# Mutating a nanobody against a DUF2845 protein

The target was a DUF2845 domain-containing protein from Hyphomicrobiales.

Target sequence: MLLAISAAWLGFKALRNLSRKQALTRRREELIGKYGQEVAEEILAGKVWQGMSEPQLLDSWGSPVEVGREVIRNKVKETWKYGQTGKNRFLNRVYLENGIVIGWKN

Starting nanobody (VHH): EVQLQASGGGLVQPGGSLRLSCAASGIFDDLLFASWYRQAPGKQREVVATIMGNGNTDYQDSVEGRFTISRDMAKNTVYLQMNSLKPEDTAVYFCNAFFQGGYPRLYWGQGTQVTVSS

Co-folded model of the target and the binder:
Amino acid sequence: MLLAISAAWLGFKALRNLSRKQALTRRREELIGKYGQEVAEEILAGKVWQGMSEPQLLDSWGSPVEVGREVIRNKVKETWKYGQTGKNRFLNRVYLENGIVIGWKN
Amino acid sequence: EVQLQASGGGLVQPGGSLRLSCAASGIFDDLLFASWYRQAPGKQREVVATIMGNGNTDYQDSVEGRFTISRDMAKNTVYLQMNSLKPEDTAVYFCNAFFQGGYPRLYWGQGTQVTVSS
Repeated sequence: MLLAISAAWLGFKALRNLSRKQALTRRREELIGKYGQEVAEEILAGKVWQGMSEPQLLDSWGSPVEVGREVIRNKVKETWKYGQTGKNRFLNRVYLENGIVIGWKN
Repeated sequence: EVQLQASGGGLVQPGGSLRLSCAASGIFDDLLFASWYRQAPGKQREVVATIMGNGNTDYQDSVEGRFTISRDMAKNTVYLQMNSLKPEDTAVYFCNAFFQGGYPRLYWGQGTQVTVSS
């Protein structure tokens, strides 16, 4: 009884872990196909850099918790906010101008 | 596909307690931060608690002292212990989490209903 339950449970965990690893491998290959290996590795490492595009930031950090947006002199400025700790408090901000990362604040 | 699922909700009387769990189905590196949110019908979503990778926590004023956010690193699970529940705590509770690795790094979960009524 205990051995059979334990073996089934271990088999279930192993199948779940394999499925997760396969998903991560597929994602890595997808990013390499989109951006090349160097950029893909930086995305997987969670890096943000000047010149990073919106699709790259979405592929790296995902959808932000909140986006501030304003248009000034035909430039679209956005602040992508992550790590909300209060109504107007966030741990991380990424600043974009016309869809391109120009800076960030931790 | 990786996603977060909040669970542990239910119906409780005022003054009762519930513990919510936010578990991820994907492979994770270290947790950088996680937050619990709630949204009542017709209300805006609001953050109620956040835990950071260093263990520091932050709480909405209305829940501080009653709610405790915590994590179990071995299970890759974030918890919200809710004590001294009030009718105004009634809402759908859901979570997000930001991990060092993965794809993408910020994950949002589906919610669990908490109802506090006499």

The site spanned helical surfaces around target R20–R27 and D59–W61, the adjoining G62–V65 stretch, and the strands and loop from Y82 to N92. Numbering is sequential along each chain and follows no antibody scheme. All structures and binding outcomes were computational estimates, and none was measured. Each variant was made from, and compared with, the best design so far, called the template.

## G102P

Binder G102, in CDR3, only grazed target L44. The predicted effect of proline on binding was strongly unfavorable. No reliable pose emerged, so contacts could not explain the result.

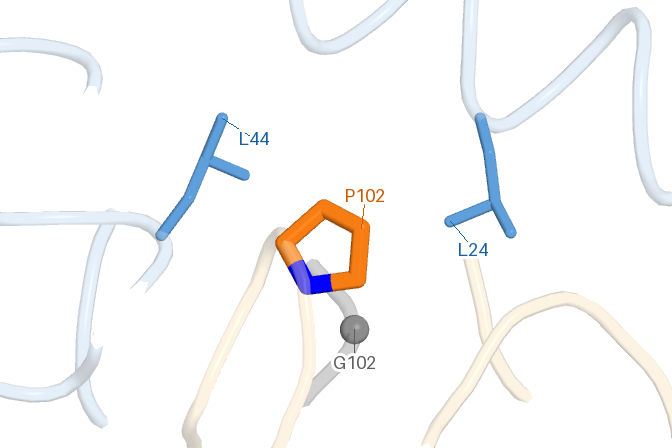
G102P laid onto the template's pose near target L24 and L44, with the old residue gray, the new one orange and target residues blue. The close-ups each come from a single predicted structure, whose polar contacts are dashed; the text counts only contacts that most of the models share.

## G26N

Binder G26, in CDR1, lightly touched target R20. With asparagine there, the nanobody was predicted to bind more loosely. N26 made no closer contact. Binder F28 settled against R20, while binder Y103 traded target L24 for D59, suggesting that replacing glycine disturbed the surrounding loops.

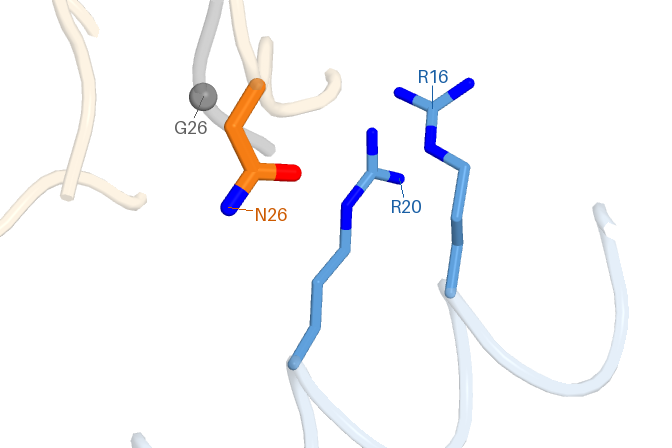
G26N near target R16 and R20, with the template laid onto the new pose.

## P104A

Binder P104, in CDR3, rested against target G62. The modelled grip loosened with alanine, which only brushed target G46, S60 and W61. Hydrogen bonds from binder R45 and R105 to the backbone of target V65 and S60, respectively, disappeared. Proline's rigidity may have kept the loop aligned.

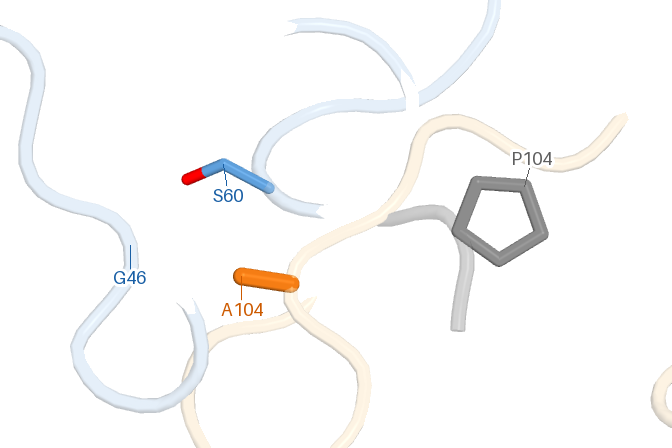
P104A near target G46 and S60, with the template laid onto the new pose.

## Y103N

Binder Y103, in CDR3, lay against target L24 and R27. The asparagine variant was expected to bind far less avidly than the template. It could not be placed with confidence; a short amide probably could not replace the ring's broad contact with the helix.

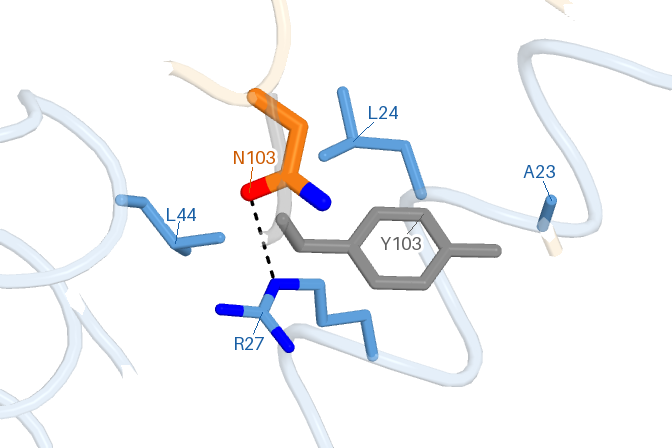
Y103N with target A23, L24, R27 and L44.

## Y103G

This mutation removed the binder side chain that met target L24 and R27 altogether. Its computed effect on binding was strongly unfavorable. The pose was again uncertain, consistent with a need for bulk here.

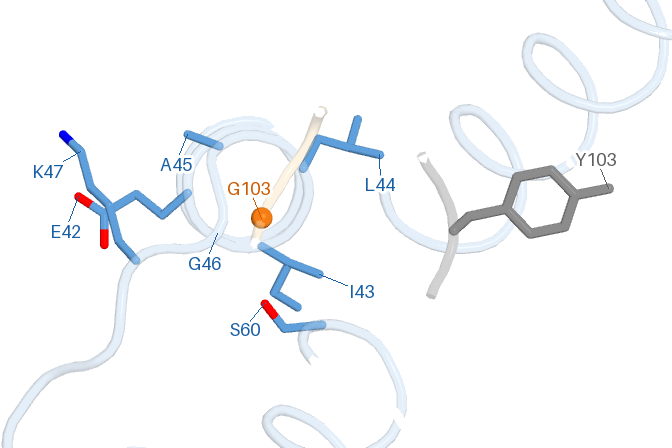
Y103G laid onto the template's pose near target E42–K47 and S60.

## D58Y

Binder D58, in CDR2, touched target T85 and formed a salt bridge with target R89. With tyrosine, the nanobody was predicted to bind more tightly, and this variant became the template. Y58 kept the T85 contact without the salt bridge. The charge pair may not have repaid the cost of drawing an acid partly out of water.

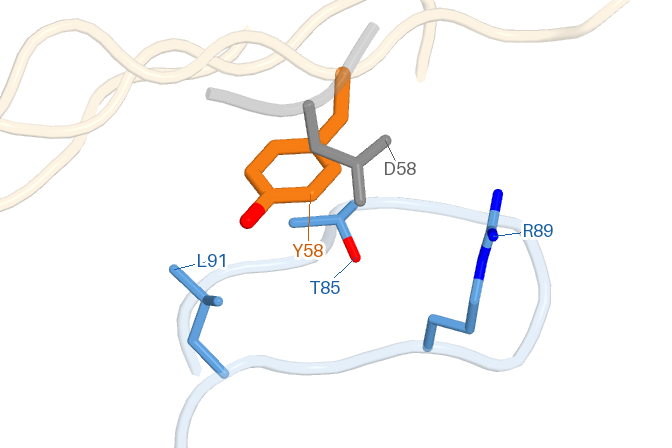
D58Y with target T85, R89 and L91.

## R105Y

Binder R105, in CDR3, leaned on target S60 and W61 and shared a backbone hydrogen bond with S60. The modelled grip loosened sharply with tyrosine. Y105 lost those contacts and only skimmed target G62 and S63. A rigid ring probably could not lie where the flexible arginine had without displacing the backbone.

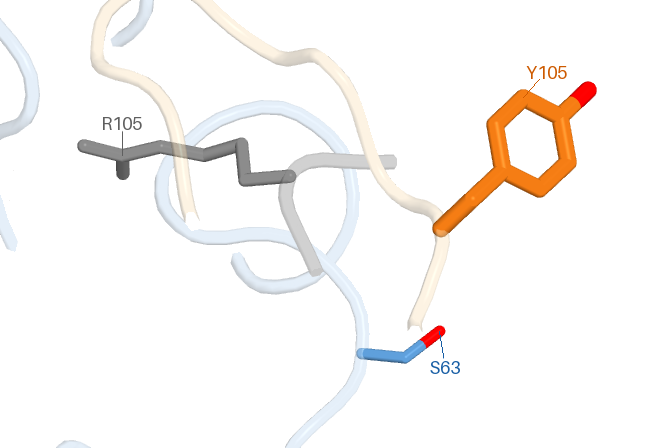
R105Y near target S63, with the template laid onto the new pose.

## Y103G on the D58Y template

In this template, binder Y103 only lightly touched target L24, R27, D59 and S60. The glycine variant was expected to bind less avidly, though the penalty was smaller than before. G103 retained faint contact with R27, D59 and S60, and binder I27 reached target A23. Even a loosely seated tyrosine seemed useful, perhaps by steadying CDR3.

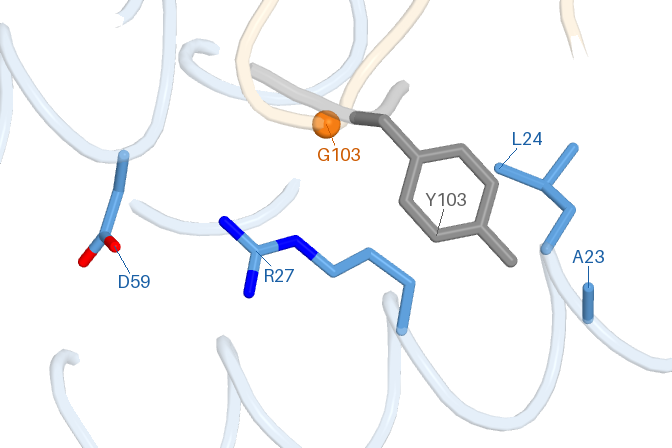
Y103G with target A23, L24, R27 and D59.

## I27D

Binder I27, in CDR1, sat against target R20. The predicted effect of aspartate on binding was unfavorable. D27 kept the contact and even formed a salt bridge with R20. Nonpolar contact along the arginine side chain was possibly worth more than pairing with its charge.

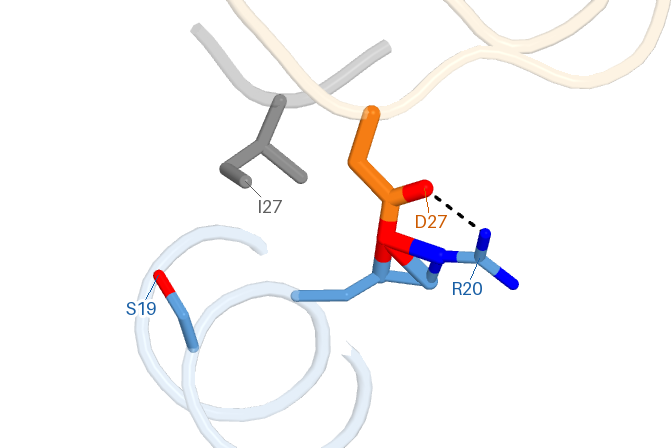
I27D with target S19 and R20.

## F33W

Binder F33, in CDR1, covered target Y82, G83 and L91. With tryptophan, the nanobody was predicted to bind more tightly, and F33W joined D58Y in the template. W33 met the same residues, its larger ring probably covering them more fully. Elsewhere, binder Y103 gained contact with target L31 and hydrogen bonds to target R27 and the D59 backbone, while binder Y37 lost contact with target V65.

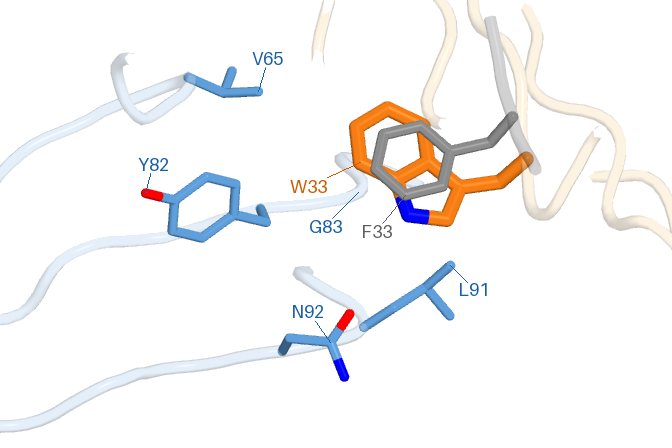
F33W with target V65, Y82, G83, L91 and N92.

## L106R

Binder L106, in CDR3, nestled against target P64 and Y82 and shared a backbone hydrogen bond with target W61. The modelled grip loosened greatly with arginine. The pose shifted, leaving R106 just grazing target S63. Binder R45 lost its bond to target V65, and binder Y103 gave up its target R27 bond and L31 contact while bonding to the A23 backbone. A long, charged side chain apparently did not suit this largely nonpolar patch.

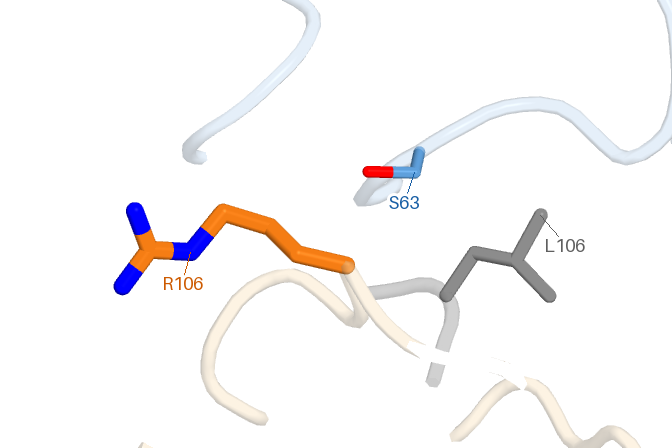
L106R near target S63, with the template laid onto the new pose.

## F28Q

Binder F28, in CDR1, had no consistent contact with the target. The glutamine variant was expected to bind about as well as the template and was not kept. Q28 hydrogen-bonded to target N17, but binder I27 lost target R20, and binder Y103 lost its target R27 bond and L44 contact. The gain and losses may have cancelled.

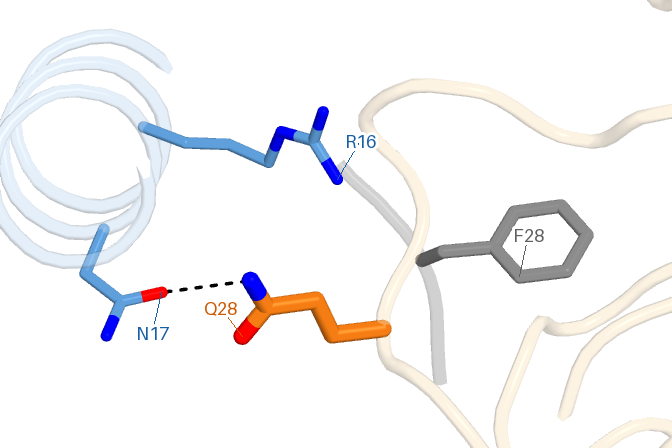
F28Q with target R16 and N17.

## Y103D

Binder Y103 now lay against target R27, L31, L44 and D59, hydrogen-bonding to R27 and the D59 backbone. The computed effect of aspartate on binding was strongly unfavorable. D103 scarcely reached R27 despite their opposite charges, and binder R105 lost a hydrogen bond to the target L44 backbone. Like asparagine and glycine, aspartate probably lacked the necessary reach and surface.

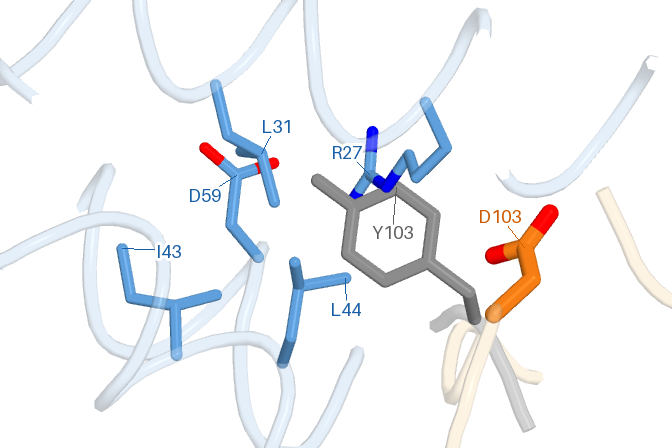
Y103D with target R27, L31, I43, L44 and D59.

## G102P on the F33W/D58Y template

Here binder G102 made no lasting target contact. With proline, the nanobody was predicted to bind more tightly, and G102P entered the template. P102 pressed against target L24 and R27, and its backbone hydrogen-bonded to R27. Binder P104 gained contact with target D59, binder L106 reached target V65, and binder R105 added a backbone bond with target W61. Binder Y103 surrendered its R27 bond and its contacts with target L31 and L44.

The same mutation had fared very poorly in the starting design. Proline may have helped only once the loop was suitably positioned, though no variant separated the roles of F33W and D58Y in that reversal.

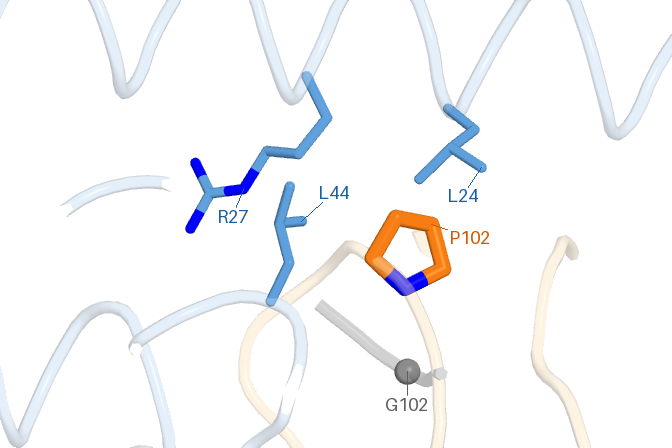
G102P near target L24, R27 and L44, with the preceding template laid onto the new pose.

## F98V

Binder F98, in CDR3, contacted the aromatic target residues W61 and Y82. The modelled grip loosened sharply with valine, which held no stable contact. Binder W33 slipped from target Y82 and L91 toward V65, and binder R45 lost its V65 bond. Valine was probably too short to support this part of the interface.

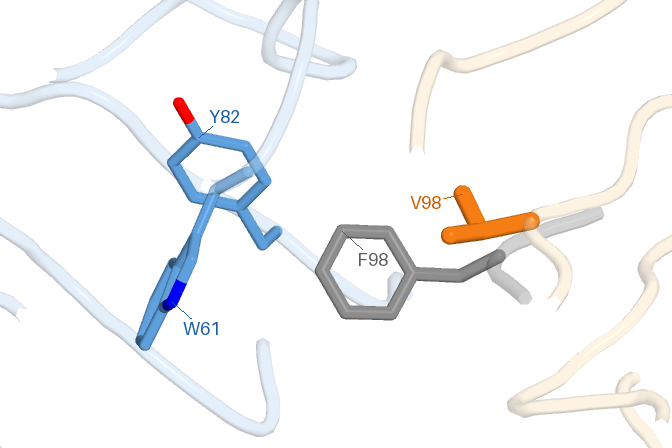
F98V with target W61 and Y82.

## Y58K

Binder Y58 rested on target T85. The lysine variant was expected to bind about as avidly as the template, which retained tyrosine. K58 also met T85, and binder S35 gained a hydrogen bond to the target Q84 backbone. The earlier gain at this position therefore seemed to reflect losing aspartate, or lengthening the side chain, more than adding a ring.

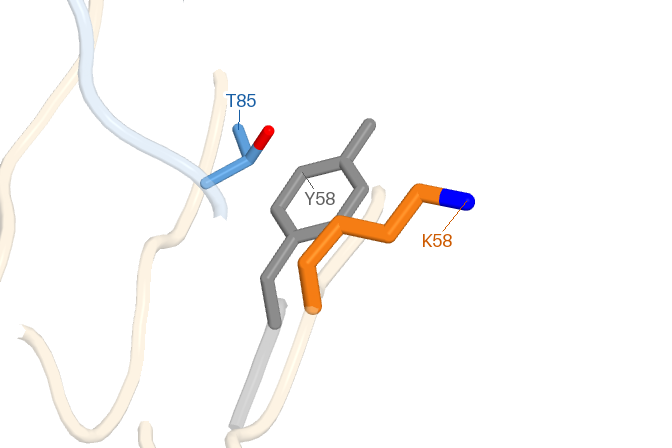
Y58K with target T85.

## F98Y

This mutation added a hydroxyl to the binder ring that met target W61 and Y82. Its predicted effect on binding was strongly unfavorable. Y98 kept W61 but lost Y82, and binder R105 lost its hydrogen bonds to the backbone of target A45 and W61. The site apparently needed a ring's reach but lacked room or a partner for the hydroxyl.

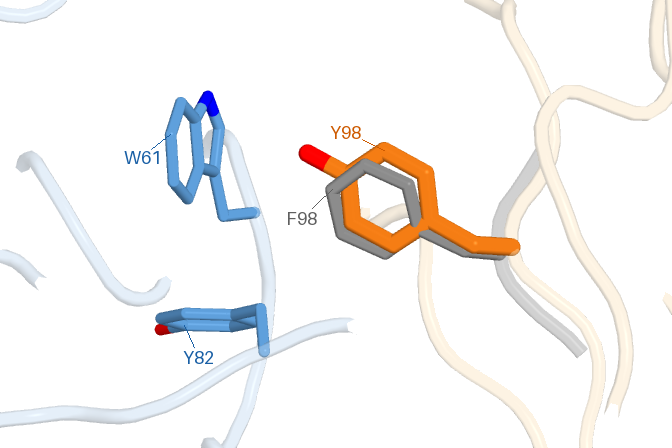
F98Y with target W61 and Y82.

## T50Q

Binder T50, in CDR2, hydrogen-bonded to the target Q84 backbone and touched target T85. With glutamine, the nanobody was predicted to bind much more loosely. No dependable pose emerged; the longer side chain may have crowded the target loop.

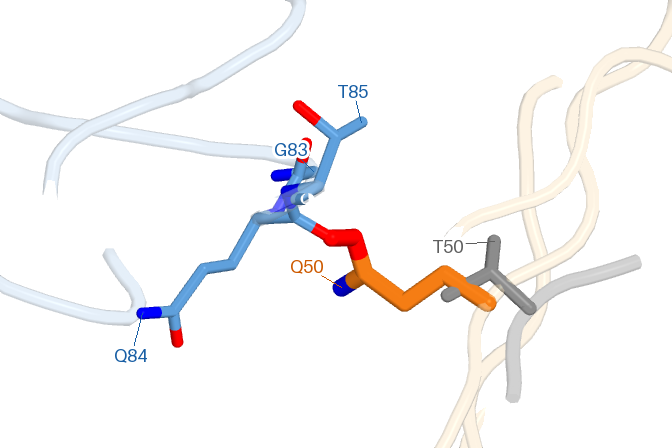
T50Q with target G83, Q84 and T85.

## The final design

The best design carried F33W, D58Y and G102P. It was predicted to bind far better than the starting nanobody, with a confidently modelled interface.

Final sequence: EVQLQASGGGLVQPGGSLRLSCAASGIFDDLLWASWYRQAPGKQREVVATIMGNGNTYYQDSVEGRFTISRDMAKNTVYLQMNSLKPEDTAVYFCNAFFQGPYPRLYWGQGTQVTVSS

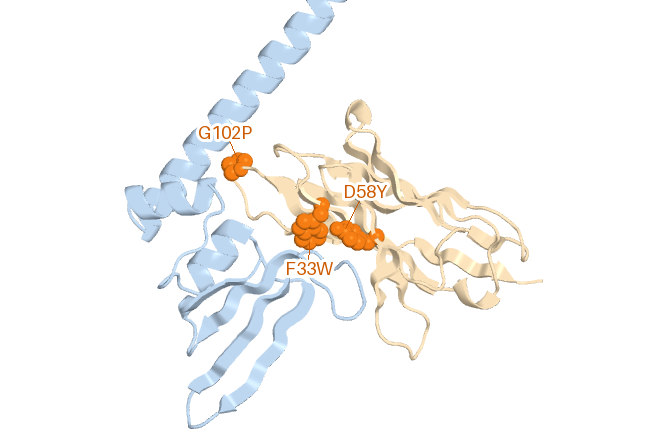
The final complex, with the target pale blue, the binder pale orange and the F33W, D58Y and G102P side chains as orange spheres.

## What this target wanted from a binder

The predictions favored a CDR3 that paired its backbone with target S60 and W61, through binder R105 and a nonpolar L106. Alongside these, they preferred proline at 104 and a bulky tyrosine at 103, facing target R27. Proline at 102 was favored only with F33W and D58Y present.

Around target Y82, the models favored aromatic binder residues: tryptophan at 33 and phenylalanine at 98. Along the target Q84–T85 loop, they preferred a compact hydrogen-bonding threonine at binder 50 and accepted tyrosine or lysine at 58. Nonpolar binder I27 suited target R20. Framework residues Y37, R45, V47 and W108 and CDR2 residue M52 also made contacts but were never varied.

The predictions argued against shrinking binder 98 or 103, placing tyrosine at 98 or 105, putting arginine at 106 or glutamine at 50, and making the G26N or P104A mutations. They also disfavored aspartate at binder 27 and 58, even though it formed a salt bridge with a target arginine at each position.